# Reading an Antibody Interface on a Gordonia DUF3263 Protein, Mutation by Mutation

Target, a DUF3263 domain-containing protein from Gordonia: MAERVDWSRERGAMLAFAMHWAPYGGGDPEDIWITFGISARTYFLRLQALLNQALPAGVDDDTWRRLQQLCADRLTTDPEVA

Starting antibody Fv, heavy chain (HC) and light chain (LC): VH: QVQLVQSGAEVKKPGSSVKVSCKASGGTFGSTPVSWVRQAPGQGLEWMGWIVSAFEYSNYAQKFQGRVIITADESSNTAYMELNSLKSEDTAVYYCAKESPDSSVKVYFFRFGALDIWGQGTMVTVSS VL: DIVLTQTPLSLPVSLGDQASISCRSSQSLRSKSREVLLHWYLQKPGQSPKLLIYKVSNRFSGVPDRFSGSGSGTDFTLKISRVEAEDLGVYFCSQSTAALRITFGAGTKLELK

Residues are numbered sequentially along each chain, not by an antibody scheme. Every structure and every outcome here comes from a structure prediction model; no assay has measured any of it.

## The site

The binder sits on helical target residues running from R9 to A22, on a second helical patch around D62, T63, R66 and L67, and on the loops between P56 and D60. The surface mixes greasy residues (L15, A16, M19) with charged ones (D31, D60, D62, R9, R66).

In the starting design, HC F55 and Y57 in CDR2 lie against the first helix. HC CDR3 reaches both helical patches, with F109 and F110 burying much of the greasy surface. LC CDR1 covers W21, Y24 and D31. Each mutant below is compared with the template, meaning the best design so far.

## LC CDR1, beside W21 and D31

What does LC R34F, in CDR1, do to the template?

Result: the mutant is predicted to bind more weakly, so the template is unchanged. In the template, LC R34 lies against target W21 and forms a salt bridge with target D31. F34 keeps no lasting contact with the target. A likely reason is charge: phenylalanine has none to offer the acidic D31.

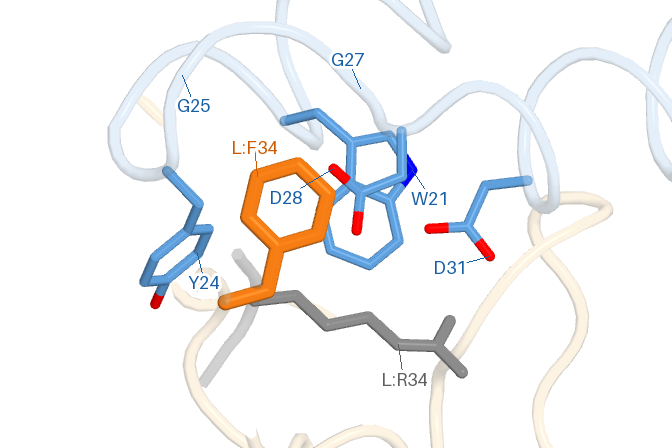
Close-up of LC R34F, with the old side chain gray, the new one orange, and target residues including W21, Y24, D28 and D31 blue. In every panel, a dashed line is a polar contact in that particular model; a bond that most other predictions lack is treated as absent in the text.

## HC CDR2 and the start of HC CDR3

How does the template respond to HC S58W, in CDR2?

Result: computed binding goes down, and S58 stays. The backbone hydrogen bond from position 58 to target R9 survives, and W58 also rests against R9. Elsewhere the changes are mixed: HC S31, HC F112 and LC L37 gain contacts, while HC R111 loses its bond to target Y24 and LC S96 and L100 lose contacts with H20 and A16. Perhaps the added bulk does not repay those losses, but the contacts do not settle it.

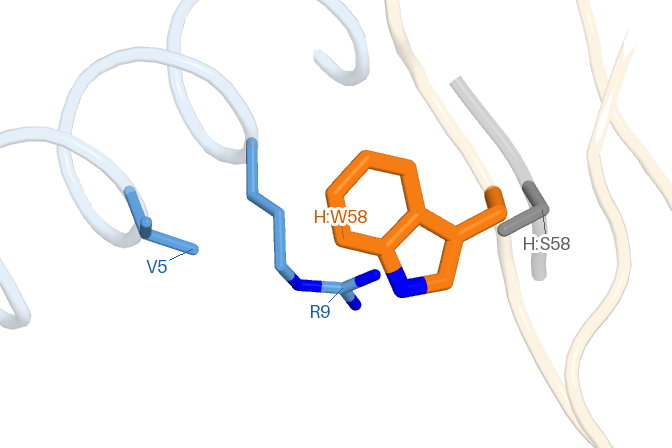
Close-up of HC S58W with target residues V5 and R9.

What follows from HC P101K, early in CDR3?

Result: the mutation is predicted to be advantageous, and K101 joins the template. HC P101 has no lasting contact with the target, whereas K101 forms a salt bridge with target D60. HC F55 also reaches P56 and HC K106 reaches D62, though HC R111 loses its backbone hydrogen bond to Y24. The probable gain is the pairing of a positive side chain with an acidic one.

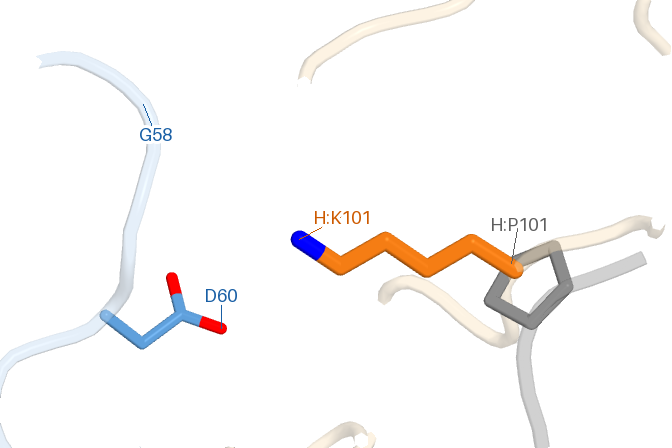
Close-up of HC P101K with target residues G58 and D60.

What is the effect of HC N59Y, next to S58 in CDR2?

Result: this mutant is predicted to bind more weakly, and N59 is kept. In the template, the side chain of HC N59 hydrogen-bonds to target R9. Y59 has no lasting contact, and the neighboring backbone bond from HC S58 to R9 disappears too. HC K106 also leaves D62, while LC L100 gains H20. The loss of polar links to R9 is the likely cost.

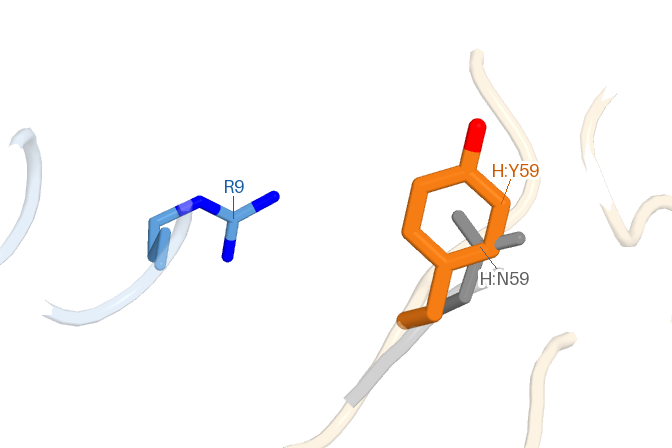
Close-up of HC N59Y with target residue R9.

## The aromatic side chains and their neighbors

How does HC F109P, in the middle of CDR3, fare?

Result: the mutation is predicted to be damaging, so F109 remains. HC F109 nestles among target M19, A22, P23, T63, R66 and L67, bridging the two helical patches. P109 holds none of them. HC Y108 and F112 pick up P23, but Y108 loses its backbone hydrogen bond to T63, F110 loses A16 and K106 loses D62. Proline is smaller and not aromatic, which probably leaves the pocket poorly filled.

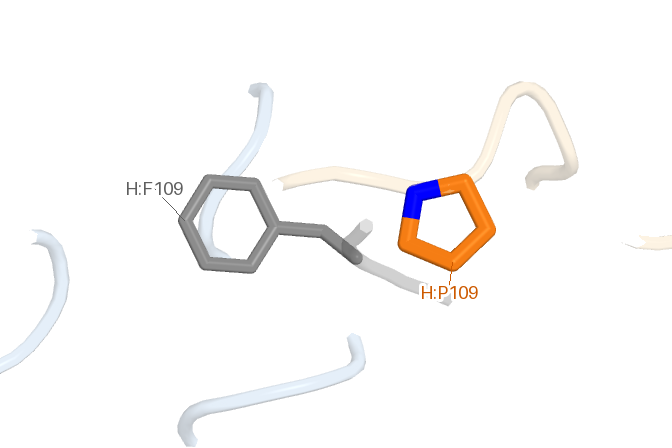
Close-up of HC F109P, with the old binder laid onto the new pose and no target residue close enough to be drawn.

What happens with HC F55T, in CDR2?

Result: computed binding goes down sharply, and F55 is retained. The template's F55 covers target L15, A16, M19, P56 and V59. For the mutant, the model cannot place this part of the interface with confidence, so there are no new contacts to read. Threonine is smaller and more polar, a likely mismatch for such a greasy patch.

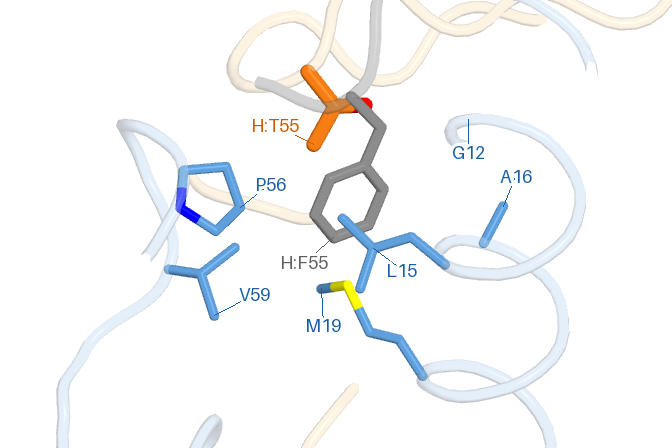
Close-up of HC F55T with target residues including L15, A16, M19, P56 and V59.

And HC S58G, at the CDR2 position already seen with tryptophan?

Result: the mutant is predicted to bind more weakly; S58 stays in the template. The hydrogen bond from the backbone of position 58 to target R9 is lost, and LC L37 no longer touches Y24. Glycine has a backbone as well, so the missing side chain does not by itself explain the broken bond. The contacts show what goes, not why.

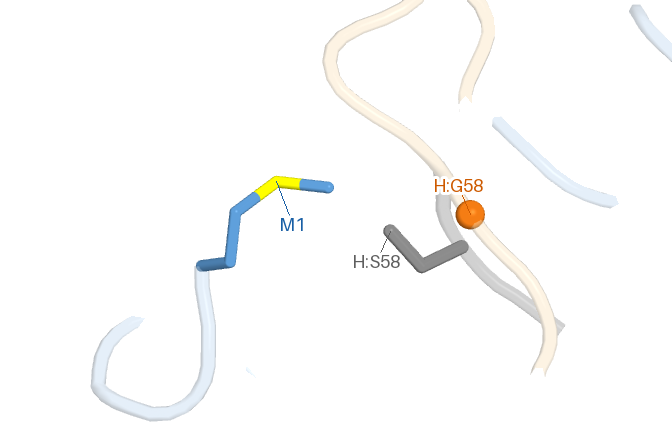
Close-up of HC S58G with target residue M1.

What does HC F109V do, at the CDR3 position tested earlier with proline?

Result: computed binding falls by a large margin, and the template keeps F109. V109 retains only a marginal contact with target P23. HC K106 and V107 both lose D62, and HC F110 loses A16. Valine is greasy but much smaller than phenylalanine, so size and aromatic surface are the likely shortfall. Why valine fares worse than proline against the same template is not clear from the contacts.

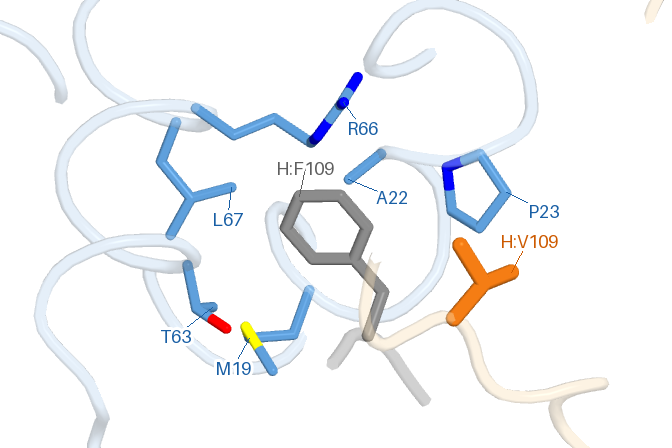
Close-up of HC F109V with target residues M19, A22, P23, T63, R66 and L67.

How does the template take HC F55I, a second mutation at this CDR2 position?

Result: it is predicted to diminish binding greatly, and F55 is kept. I55 still touches target L15 and A16 but gives up M19, P56 and V59. HC A54 gains G58, while HC CDR3 loses contacts with D62 and R66 and the backbone bond from Y108 to T63. Isoleucine is greasy, so greasiness alone seems insufficient here; the broader aromatic ring probably matters.

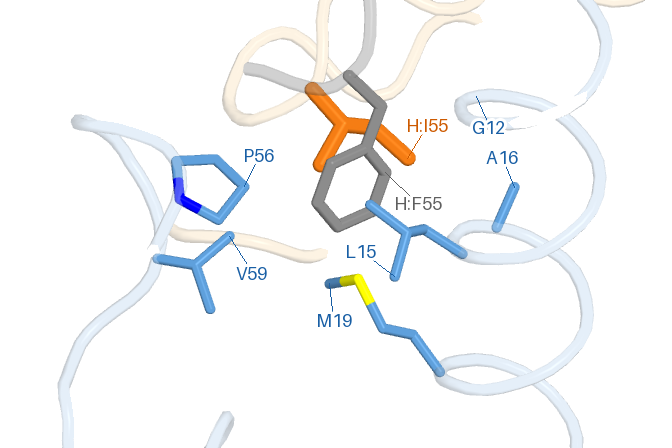
Close-up of HC F55I with target residues including L15, A16, M19, P56 and V59.

## The tip and base of HC CDR3

What does HC Y108F do, near the tip of CDR3?

Result: the mutation is predicted to be damaging, so Y108 stays. The backbone hydrogen bond from position 108 to target T63 is intact. LC L100 gains H20, but HC F55 loses P56 and HC K106 loses D62. The mutation removes only a hydroxyl, which has no direct target contact in the template, so the reason for the drop remains open.

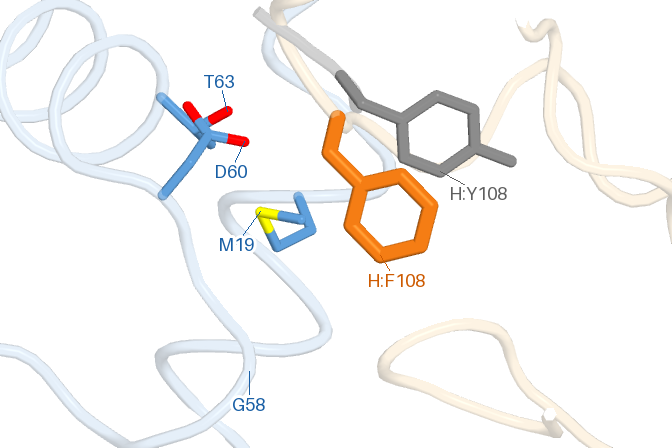
Close-up of HC Y108F with target residues M19, G58, D60 and T63.

What is the outcome of HC V107K, one position earlier?

Result: computed binding goes down, and V107 remains. In the template, V107 sits against target D62, T63 and R66; K107 keeps none of these. HC Y108 moves in on D62 and R66 and HC A54 gains G58, while HC F55, K106 and F110 each lose a contact. Lysine could attract D62 but should repel R66, a plausible reason it does not settle.

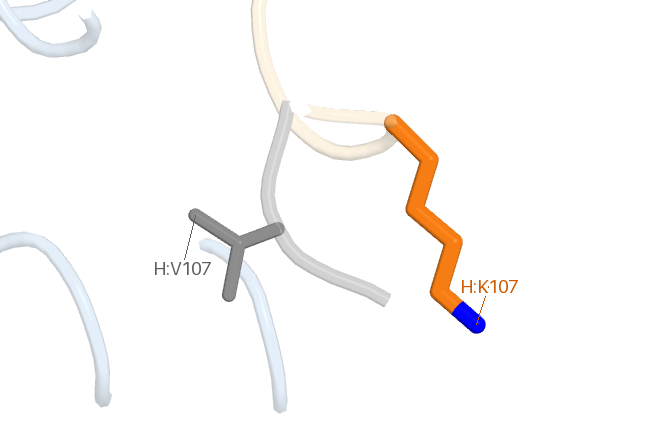
Close-up of HC V107K, with the old binder laid onto the new pose and no target residue close enough to be drawn.

What does HC A114G, at the base of CDR3, change?

Result: the mutant is predicted to bind more tightly, and G114 joins K101 in the template. Neither alanine nor glycine touches the target at this position. Elsewhere, HC Y108 gains M19 and LC L100 gains H20, while LC L37 loses Y24. Any benefit is therefore probably indirect, and these modest shifts do not fully explain it.

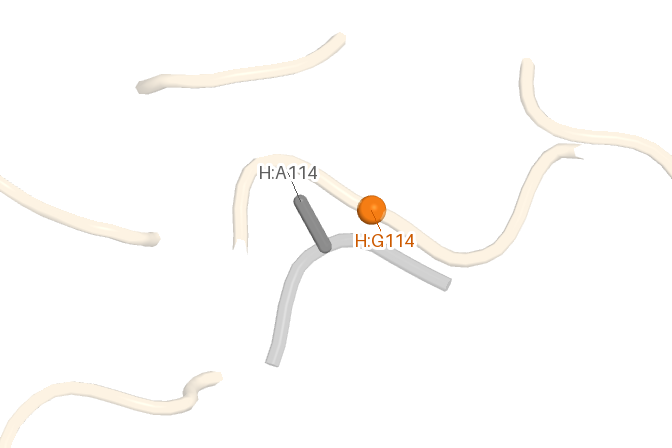
Close-up of HC A114G, with no target residue close enough to be drawn.

## Several loops together

How does the template respond to HC A54M in CDR2, HC Y108Q in CDR3 and LC R34V in CDR1, made together?

Result: the combination is predicted to bind more weakly, and none of it is carried forward. M54 improves on alanine's marginal contacts by resting against target G58 and V59. Q108 makes side-chain hydrogen bonds to the backbone of G58 and D60 and keeps the backbone bond to T63, but gives up M19. V34 loses W21, Y24 and the salt bridge with D31, and HC K101 loses its salt bridge with D60. Fewer charge pairs may outweigh the new contacts, though no single mutation can be blamed.

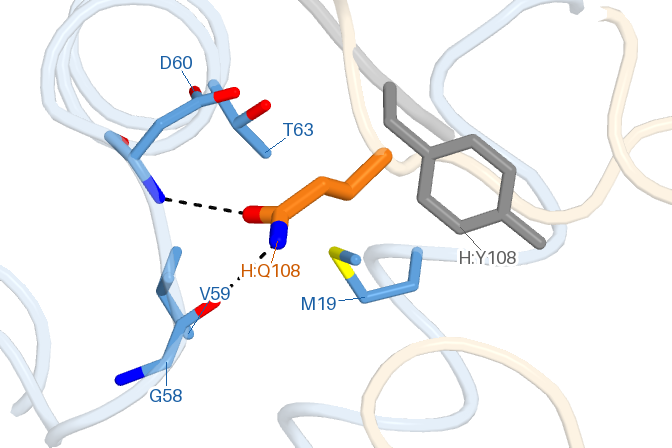
Close-up of HC Y108Q with target residues M19, G58, V59, D60 and T63.

What do HC S31W in CDR1, HC Y57K in CDR2 and HC F112Y in CDR3 do as a set?

Result: computed binding drops by a large margin, and the template stands. There, S31 shares a backbone-to-backbone hydrogen bond with target G58, Y57 covers R9, G12, A13 and A16, and F112 lies against H20. The model gives no trustworthy placement for any of the replacements. Lysine near the positive R9 is one plausible problem, but the set does not isolate it.

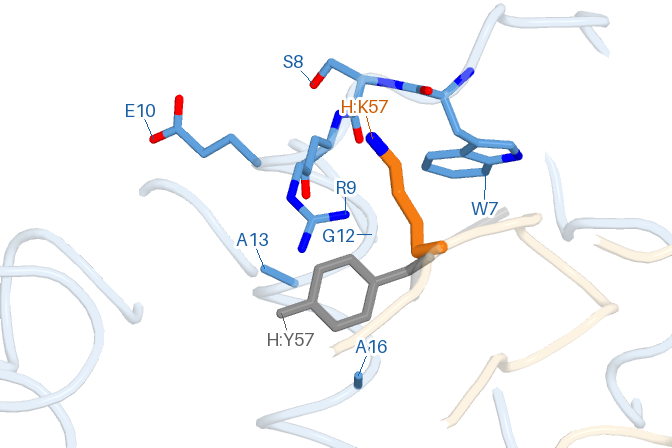
Close-up of HC Y57K, with the mutant laid onto the earlier design's pose and target residues including R9, G12, A13 and A16.

What about HC V105K, HC V107Y and HC L115F, all in CDR3?

Result: together they are predicted to boost binding, and all three enter the template. Y107 touches the same target residues as V107 did: D62, T63 and R66. Positions 105 and 115 have no lasting target contact before or after. Tyrosine may offer those residues a larger aromatic surface, but the contacts do not explain the gain, and credit cannot be divided among the three.

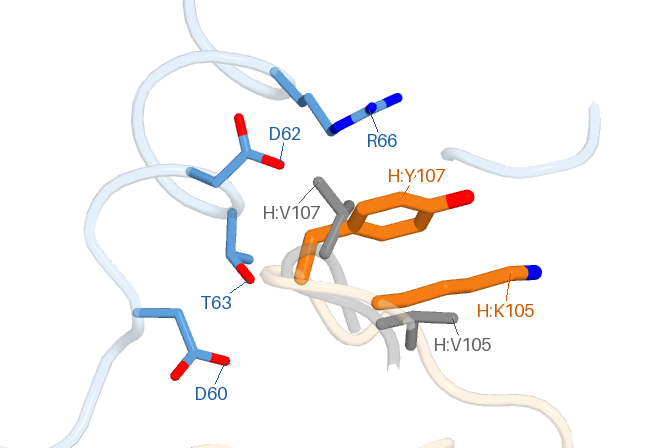
Close-up of HC V107Y and HC V105K with target residues D60, D62, T63 and R66.

## The finished interface

The best design is this last template, carrying HC P101K, A114G, V105K, V107Y and L115F, with LC unchanged. It is predicted to bind far more tightly than the starting design.

Final design: VH: QVQLVQSGAEVKKPGSSVKVSCKASGGTFGSTPVSWVRQAPGQGLEWMGWIVSAFEYSNYAQKFQGRVIITADESSNTAYMELNSLKSEDTAVYYCAKESKDSSKKYYFFRFGGFDIWGQGTMVTVSS VL: DIVLTQTPLSLPVSLGDQASISCRSSQSLRSKSREVLLHWYLQKPGQSPKLLIYKVSNRFSGVPDRFSGSGSGTDFTLKISRVEAEDLGVYFCSQSTAALRITFGAGTKLELK

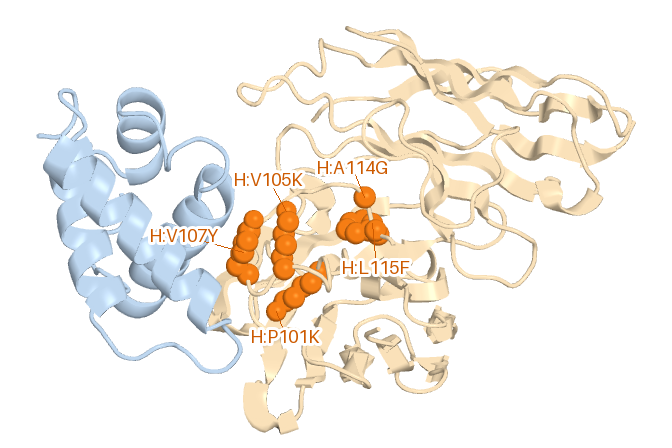
The whole final complex, with the target pale blue, the binder pale orange, and the side chains that differ from the start shown as orange spheres.

## What this target wants from a binder

The predictions favor large aromatic side chains on the greasy surface. HC F55 covers L15, A16, M19 and V59, and HC F109 joins the two helical patches; every smaller replacement tried at either position is predicted to be damaging.

They also favor positive charge facing the acidic residues. HC K101 pairs with D60. On LC, losing R34 accompanies weaker computed binding, clearly when changed alone and less certainly in a combination. In the final model, it is LC K32 that pairs with D28 and D31.

Near R9, the predictions favor keeping HC S58 and N59. Both a bulkier and a smaller residue at 58 lower computed binding, as does tyrosine at 59. Lysine at HC 57 is best avoided, though it was tested only within a set.

At HC 107, beside D62, T63 and R66, valine is favored over lysine, and tyrosine appears in the best design, though alongside other mutations. HC Y108 is best left alone: phenylalanine lowers computed binding, and glutamine does no better in company. HC G114 is favored without touching the target, a reminder that a contact list does not capture everything the model responds to.